# Tuning a minibinder against RecX, swap by swap

The target is the bacterial regulatory protein RecX.

Target sequence: MEKSKSKDSKSFAAALRVLSRRDRSETELRQKLEQFGFSLSAIDTAIAKCREYNYLNDERYALERARSFMRSGRGVGVKIMFDLRRRGIDELTAQHAVEAAAAEFSPTQILHEQLNRRFPTFNYDTANAQERRRVVSFFQRRGFGLEAIFQVVKQNQLDH

Starting minibinder: MSERTRREYEELVRQLAEKTGFTEEDMREIFANSRRELAAFGPGDDDALLAAMRSLLRALNRR

Modelled complex:
């Protein structure tokens, strides 16, 4: 069997190697297999097998990625939605993942932890407008809502 | 934007600037960023923007 592997067998083996490194969306895996030069038919067969064996699952991918964003403070809400959509996750699956992650992780608690870690000397009452703006914009770019931002920054005081 | 909507927008900018300590220009830029985020899920909507501004002002008035 030195040279006679079918294109379908080679495509599926390549898919398994890609997935062994990390979880992927179906769109990401398809793009990788296309980059390797496999035919559309071989890719479709490999994808179908990966889905059948649960090696590929967009709902699982979306949820774990949303959780990762929240745990790291890298983003919440619309920031996660945008990232998932860019990865080929459909809107309903992405929305469901974001909602599930938000029910598991408190955005307000994450914001408070990130504020203390990244801006440890920040005090809203003594900061000038530029400092206030820098802090607010930092969290706004990560998808935090303005209500949560102002609630935390105006009420967050270091014990000292 | 209608004349009535513009007047409400400008009044909310003024009140939010007072409550947050930001300049009115800063408040306009902050909400310009929010408007861009809202457009990412659908067309921009003045009513959605005003609702977000009212909600924030209400939250800031609570003690």
């Amino acid at each position: 069997m030195e040279k006679s592997k079918s294109k379908d067998s080679k495509s599926f083996a390549a898919a398994l190697r890609v997935l062994s490194r990390r979880d992927r969306s179906e769109t990401e895996l398809r793009q990788k297999l296309e980059q390797f030069g496999f035919s559309l038919s071989a890719i479709d067969t490999a994808i179908a097998k990966c889905r059948e064996y649960n090696y590929l699952n967009d709902e699982r991918y979306a949820l774990e990625r949303a959780r990762s964003f929240m745990r790291s403070g890298r983003g919440v809400g619309v920031k996660i939605m945008f990232d998932l959509r860019r990865r080929g996750i459909d809107e309903l699956t992405a929305q469901h993942a974001v909602e599930a992650a938000a029910a598991e992780f408190s955005p307000t608690q994450i914001l408070h932890e990130q504020l203390n870690r990244r801006f440890p000397t920040f005090n809203y009452d003594t900061a000038n407008a530029q400092e206030r703006r820098r802090v607010v914009s930092f969290f706004q770019r990560r998808g935090f809502g303005l209500e949560a931002i102002f609630q935390v920054v105006k009420q967050n005081q270091l014990d000292h | 934007m209608s004349e009535r909507t513009r007047r409400e927008y400008e009044e909310l900018v003024r009140q939010l600037a007072e409550k947050t300590g930001f300049t009115e220009e800063d408040m306009r830029e902050i909400f310009a960023n929010s408007r861009r985020e809202l457009a990412a899920f659908g067309p921009g909507d003045d009513d959605a923007l005003l609702a977000a501004m009212r909600s924030l002002l209400r939250a800031l008035n609570r003690r």

All structures and binding effects described here are predicted by computer; none has been measured.

## 1. Glu37 to Asn and Leu60 to Asn

Swapping binder Glu37 and Leu60 to Asn leaves the ranking about level. In helix 2, Asn37 rests against the target's Val78 as Glu did. In helix 3, Asn60 trades packing on the target's Lys154 for a hydrogen bond to it. The starting design remains the template, the best design so far.

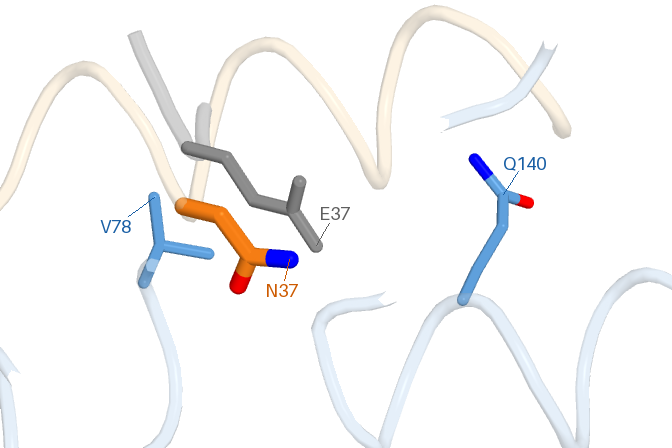
Glu37 to Asn near target Val78 and Gln140, with the old side chain gray, the new one orange and target residues blue. These views use one predicted model apiece and draw its polar contacts as dashes; the text follows the consensus of the predictions, so the two can differ.

## 2. Phe41 to Val

With Phe41 swapped to Val in helix 2, predicted affinity is essentially unchanged. The ring lay against target Val78 and Met81, whereas the smaller Val only grazes Val78. That packing seems dispensable, though the template keeps Phe.

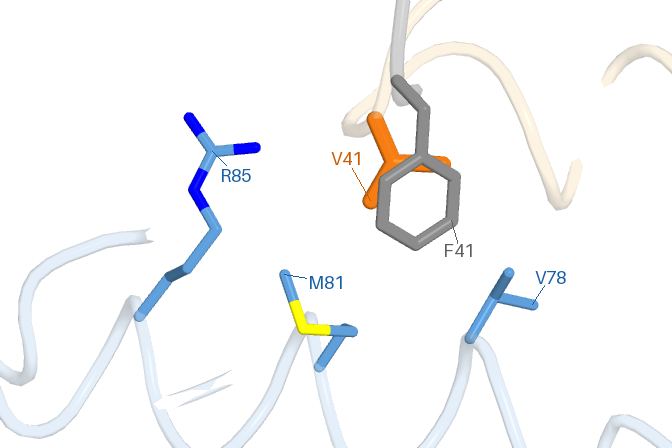
Phe41 to Val, with target Val78, Met81 and Arg85.

## 3. Glu37 to Gln

Changing Glu37 to Gln is expected to enhance affinity. Gln keeps the contact with target Val78 and adds a hydrogen bond to the backbone of target Gln140. Its amide can donate a hydrogen bond, unlike Glu's carboxylate, and reaches farther than Asn's, which may explain the gain. This variant becomes the template.

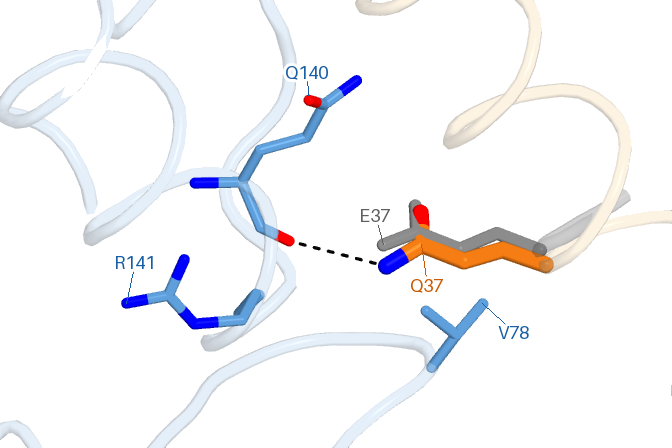
Glu37 to Gln, with target Val78, Gln140 and Arg141.

## 4. Ile30 to Ser

The Ile30 to Ser variant ranks far lower and is dropped. From helix 2, Ile packed against target Val136 and Leu146. Ser still touches Leu146 and keeps the backbone hydrogen bond to target Gln140, but loses Val136. A small polar side chain probably leaves this greasy patch poorly covered.

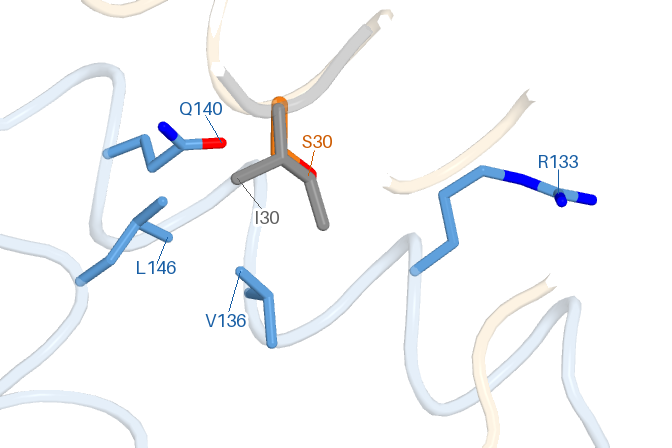
Ile30 to Ser, with target Arg133, Val136, Gln140 and Leu146.

## 5. Phe22 to Glu

Replacing Phe22 with Glu is strongly disfavored by the calculation. This loop residue nestled among target Arg132, Arg133, Val136 and Phe150, and the variant has no reliable binding pose. Despite its arginines, the site appears to prefer a nonpolar occupant, so Phe stays.

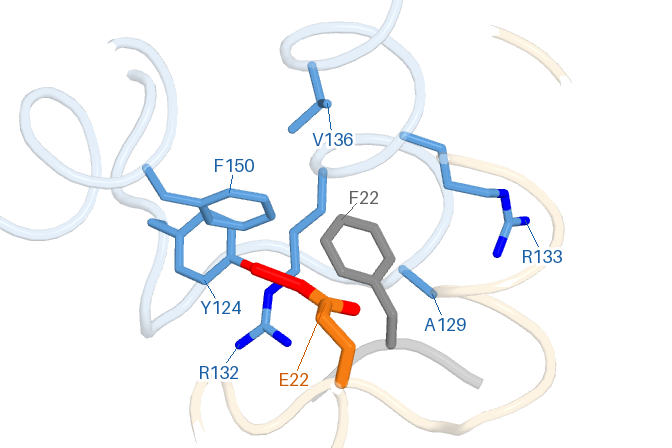
Phe22 to Glu, with target residues including Arg132, Arg133, Val136 and Phe150.

## 6. Arg63 to Gln

Arg63 to Gln, at the binder's C-terminus, ranks higher and becomes the template. Arg leaned on target Lys154, which Gln hardly reaches. No new contact accounts for the gain, but removing a positive charge beside a lysine may relieve repulsion.

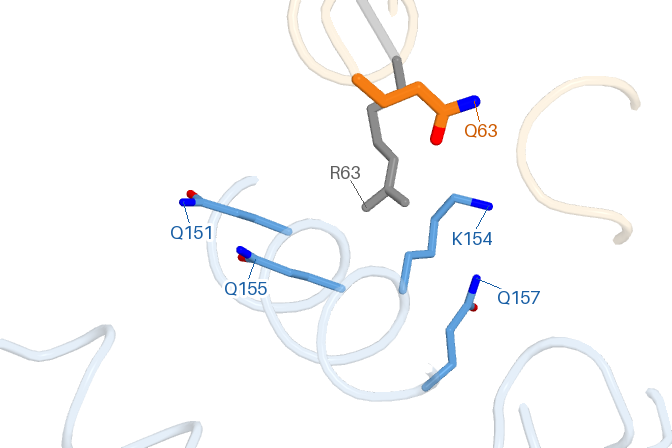
Arg63 to Gln, with target Gln151, Lys154, Gln155 and Gln157.

## 7. Asp26 to Ser and Leu56 to Phe

Together, Asp26 to Ser and Leu56 to Phe are expected to reduce affinity sharply. In the template, Asp26 of helix 2 forms a salt bridge with target Arg133, and Leu56 of helix 3 fits against target Leu146, Glu147 and Phe150. The variant cannot be placed with confidence and is discarded. A bulky ring might crowd that fit, but the swaps' effects cannot be separated here.

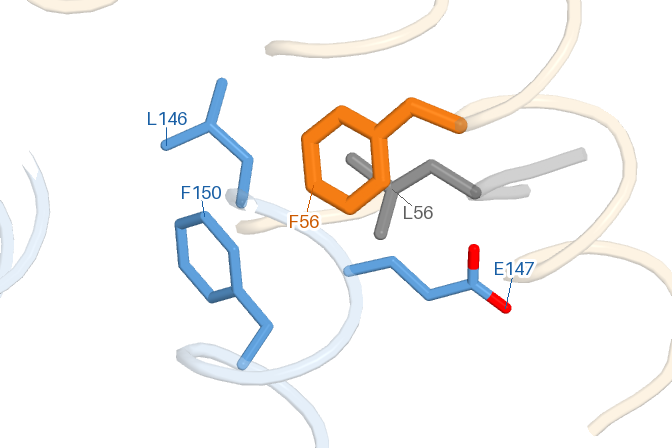
Leu56 to Phe, with target Leu146, Glu147 and Phe150.

## 8. Arg36 to Glu

The calculation disfavors swapping Arg36 to Glu in helix 2, so Arg stays. Neither side chain touches the target consistently, leaving the contacts no explanation to offer. The charge reversal might disturb the binder's own helix.

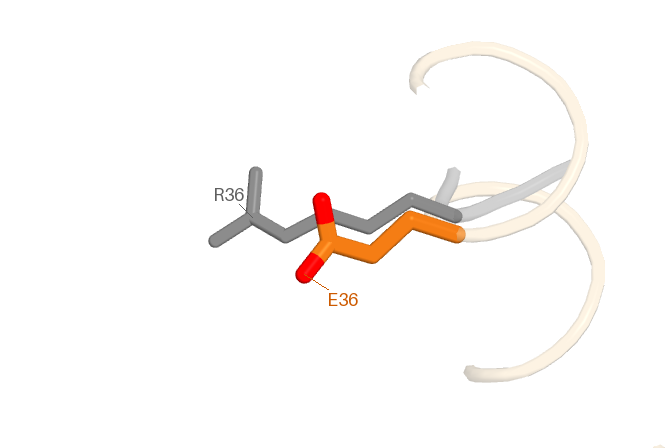
Arg36 to Glu, with no target residue near enough to show.

## 9. Ala59 to Arg

Putting Arg in place of Ala59 ranks far lower. In helix 3, Ala sat against target Glu147; Arg keeps that contact and adds a hydrogen bond to target Gln151. The contacts alone do not explain the drop, though a long side chain may be awkward where the helix lies close to RecX. The template retains Ala.

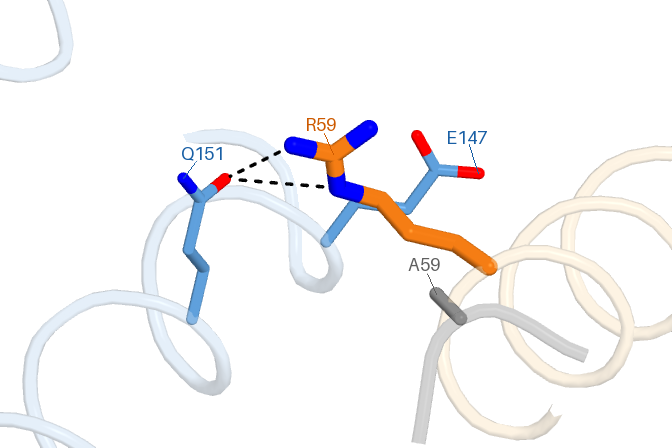
Ala59 to Arg, with target Glu147 and Gln151.

## 10. Phe22 to Leu and Ile30 to Leu

The double swap of Phe22 and Ile30 to Leu is favored by the calculation. Leu22 keeps target Arg132, Arg133 and Phe150, giving up Val136 and reaching Ala129. Leu30 still covers target Val136 and Leu146 and now meets Arg133, while binder Thr20 gains a backbone hydrogen bond to target Arg132. Both positions stay nonpolar and perhaps fit the surface better as a pair. Neither can be credited alone, and both enter the template.

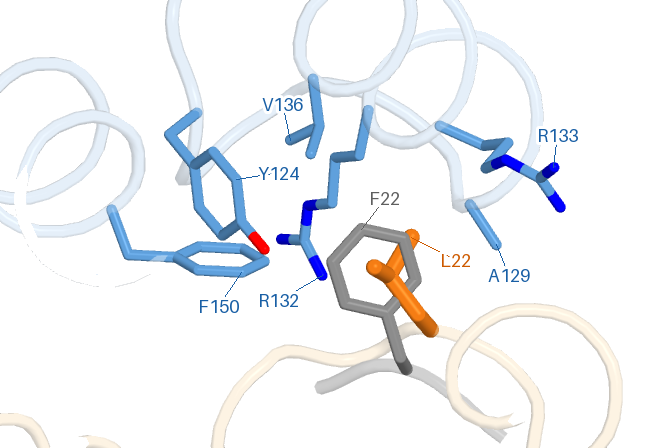
Phe22 to Leu, with target residues including Ala129, Arg132, Arg133 and Phe150.

## 11. Phe31 to Leu and Gln37 to Trp

A variant combining Phe31 to Leu with Gln37 to Trp ranks about the same. In helix 2, Leu31 nearly loses the contact Phe made with target Leu146. Trp37 spreads over target Val78 and Phe82 but gives up the hydrogen bond to target Gln140's backbone. Gains and losses may cancel, and neither swap is kept.

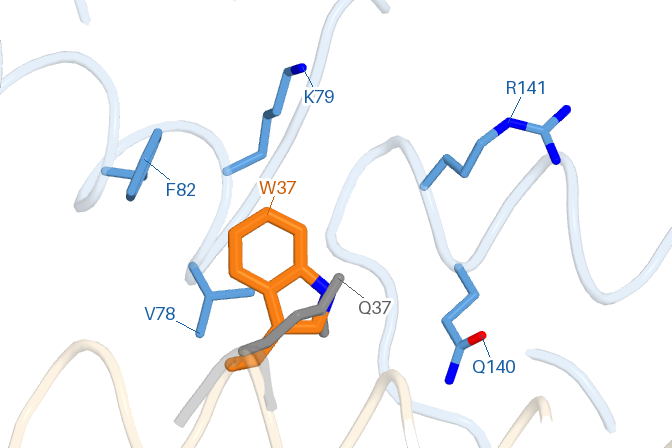
Gln37 to Trp, with target residues including Val78, Phe82 and Gln140.

## 12. Leu22 to Asp

Swapping Leu22 to Asp is expected to reduce affinity. Asp forms a salt bridge with target Arg132 and a hydrogen bond to target Tyr124, but Leu's packing on target Ala129, Arg132, Arg133 and Phe150 disappears. As with Glu earlier, an acid seems a poor substitute for nonpolar bulk here. Leu stays.

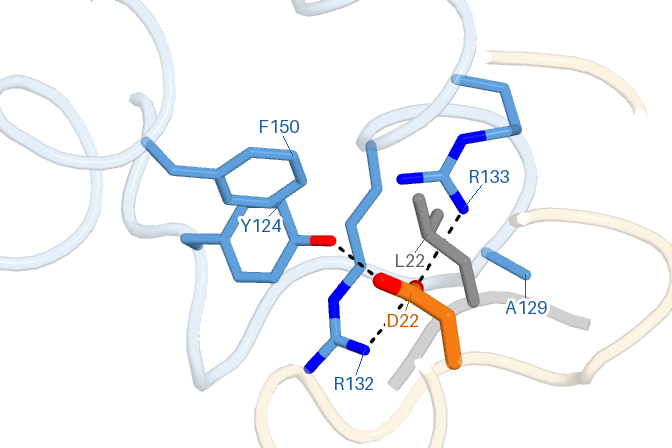
Leu22 to Asp, with target Tyr124, Ala129, Arg132, Arg133 and Phe150.

## 13. Asp26 to Arg and Leu60 to Asn

Pairing Asp26 to Arg with Leu60 to Asn ranks far lower, and the template stands. No dependable pose emerges. Because Asn60 was tolerated in the first variant, suspicion falls on Arg26, which would replace the salt bridge to target Arg133 with a meeting of like charges. That remains an inference.

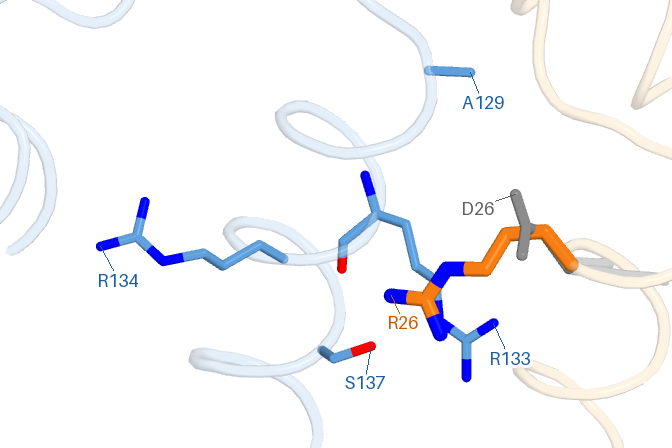
Asp26 to Arg, overlaid on the earlier design's pose, with target Ala129, Arg133, Arg134 and Ser137.

## 14. Leu60 to Gln

Leu60 to Gln makes little difference to predicted affinity. Like Asn, Gln hydrogen-bonds to target Lys154 where Leu packed against it. Lysine has a greasy stem and a charged tip, so either kind of partner plausibly suits it. The template keeps Leu.

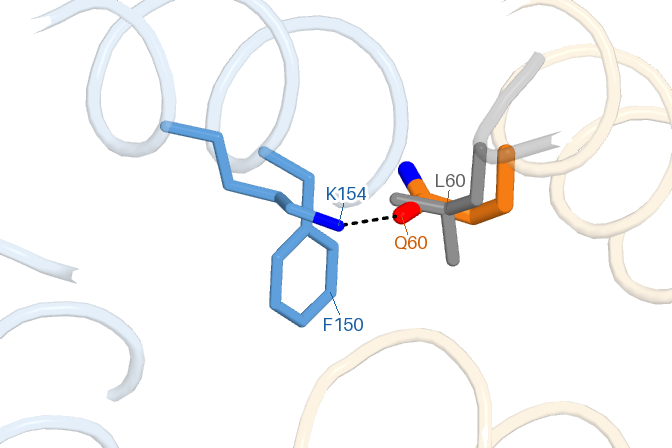
Leu60 to Gln, with target Phe150 and Lys154.

## 15. Asn33 to Thr and Phe41 to Pro

The calculation is indifferent to Asn33 to Thr combined with Phe41 to Pro. In helix 2, Thr33 still touches target Gln140 but lacks Asn's hydrogen bond. Pro41 abandons target Val78, Met81 and Phe82, and binder Ala40 also slips off Phe82. These contacts appear to contribute little in this template, which stays as it is.

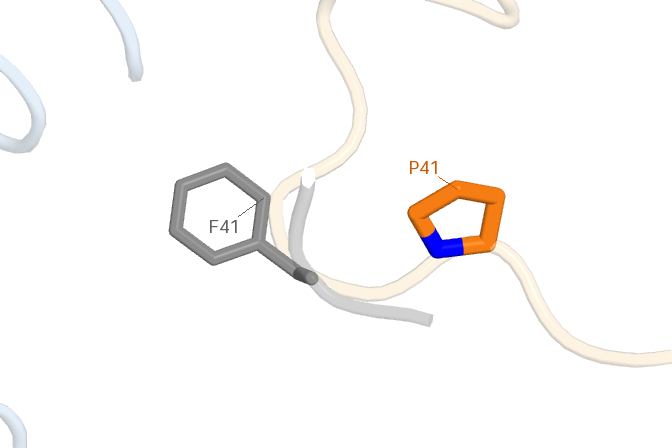
Phe41 to Pro, with the old binder overlaid on the new pose and no target residue near enough to show.

## 16. Ser34 to Ala

Trimming Ser34 to Ala in helix 2 leaves the ranking much as it was. The hydrogen bond to target Gln140 goes with the hydroxyl, and Ala only brushes that residue. The bond seems to be worth little, but Ala is not adopted.

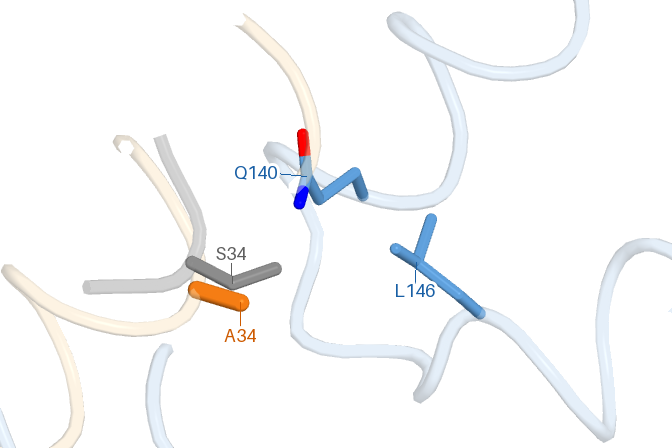
Ser34 to Ala, with target Gln140 and Leu146.

## 17. Asp26 to Phe and Phe41 to Met

With Asp26 swapped to Phe and Phe41 to Met, expected affinity holds roughly steady. Phe26 forfeits the salt bridge but lies against target Arg133 and Val136, while binder Leu22 loses target Ala129 and Arg133. Met41 keeps target Val78 and Met81 without Phe82. New packing may offset the losses, and neither swap carries forward.

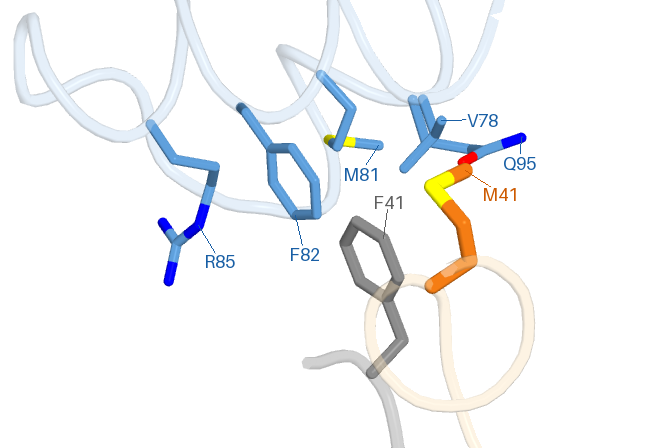
Phe41 to Met, with target residues including Val78, Met81 and Phe82.

## 18. Leu22 to Ile and Asp26 to Ala

Leu22 to Ile plus Asp26 to Ala ranks alongside the template and does not replace it. Ile22 preserves the packing on target Arg132, Arg133 and Phe150, though not Ala129. Ala26 touches target Arg133 without a salt bridge. That bridge again looks optional, which suggests that Phe56 was the larger problem in variant 7.

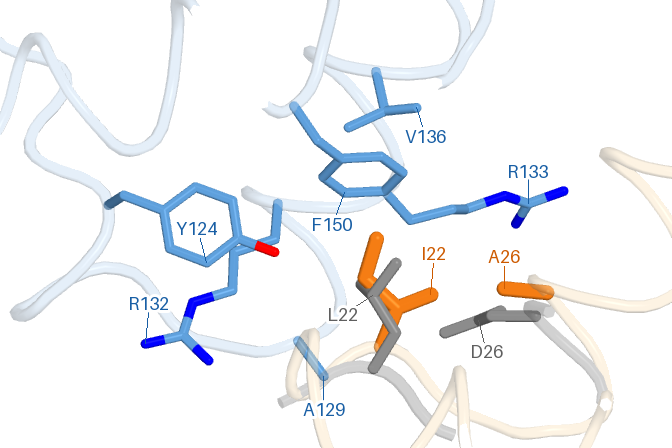
Leu22 to Ile and Asp26 to Ala, with target residues including Arg132, Arg133 and Phe150.

## 19. Ser34 to Glu and Ala40 to Val

Ser34 to Glu together with Ala40 to Val is expected to enhance affinity. Glu34 leaves target Gln140 to pack on target Leu146 and hydrogen-bond to its backbone, where a carboxylate can accept from an exposed NH. Further along helix 2, Val40 extends Ala's contact with target Phe82 to Val78 and Met81, and binder Phe41 reaches target Gly77. Either swap, or both, could underlie the gain, and both are kept.

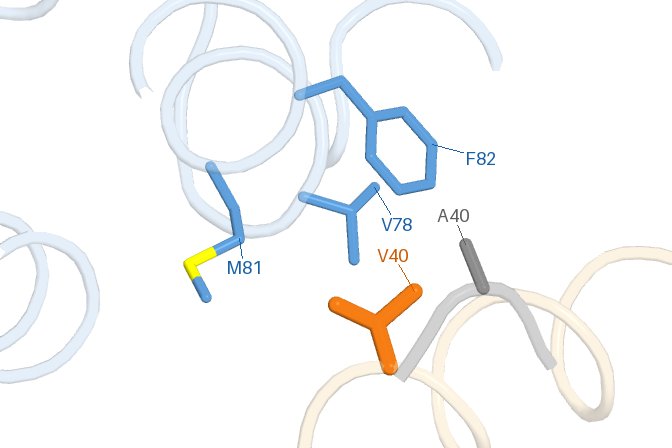
Ala40 to Val, with the old binder overlaid on the new pose, near target Val78, Met81 and Phe82.

## What RecX wants from a binder

Variant 19 is the best design overall. It carries Leu22, Leu30, Glu34, Gln37, Val40 and Gln63, ranks far higher than the start, and has a confidently predicted interface.

Final sequence: MSERTRREYEELVRQLAEKTGLTEEDMRELFANERRQLAVFGPGDDDALLAAMRSLLRALNRQ

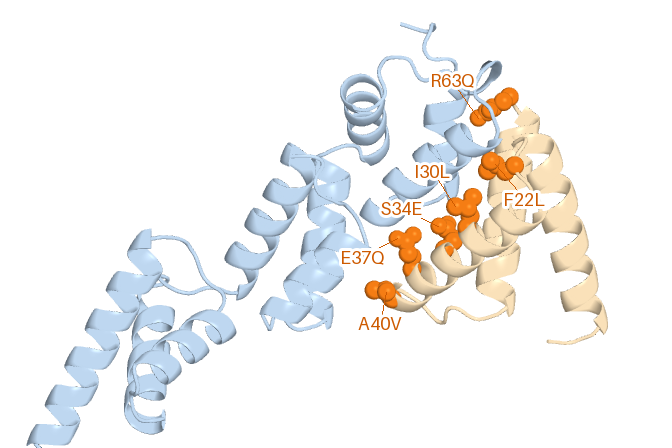
The final complex, with RecX pale blue, the binder pale orange and side chains that differ from the start as orange spheres.

The predictions favor a nonpolar center. Binder position 22 suits Leu, Ile or Phe against target Arg132, Arg133 and Phe150, and position 30 suits Leu or Ile over target Val136 and Leu146. In helix 3, they support keeping Leu56 and a small Ala59 against target Glu147.

Around that center, the calculation favors Glu34 beside target Leu146 together with Val40 on the target's Val78, Met81 and Phe82 patch. It also prefers neutral Gln at 63 and 37, although Gln37's hydrogen bond is absent from the final model. Positions 41 and 60 look forgiving, and 26 accepts Asp, Ala or Phe in the combinations tried.

The predictions argue against acids at 22, Ser at 30, Glu at 36 and Arg at 59, and, less certainly, Arg at 26 and Phe at 56. An added hydrogen bond or salt bridge is no guarantee of better predicted affinity, especially when it costs nonpolar packing.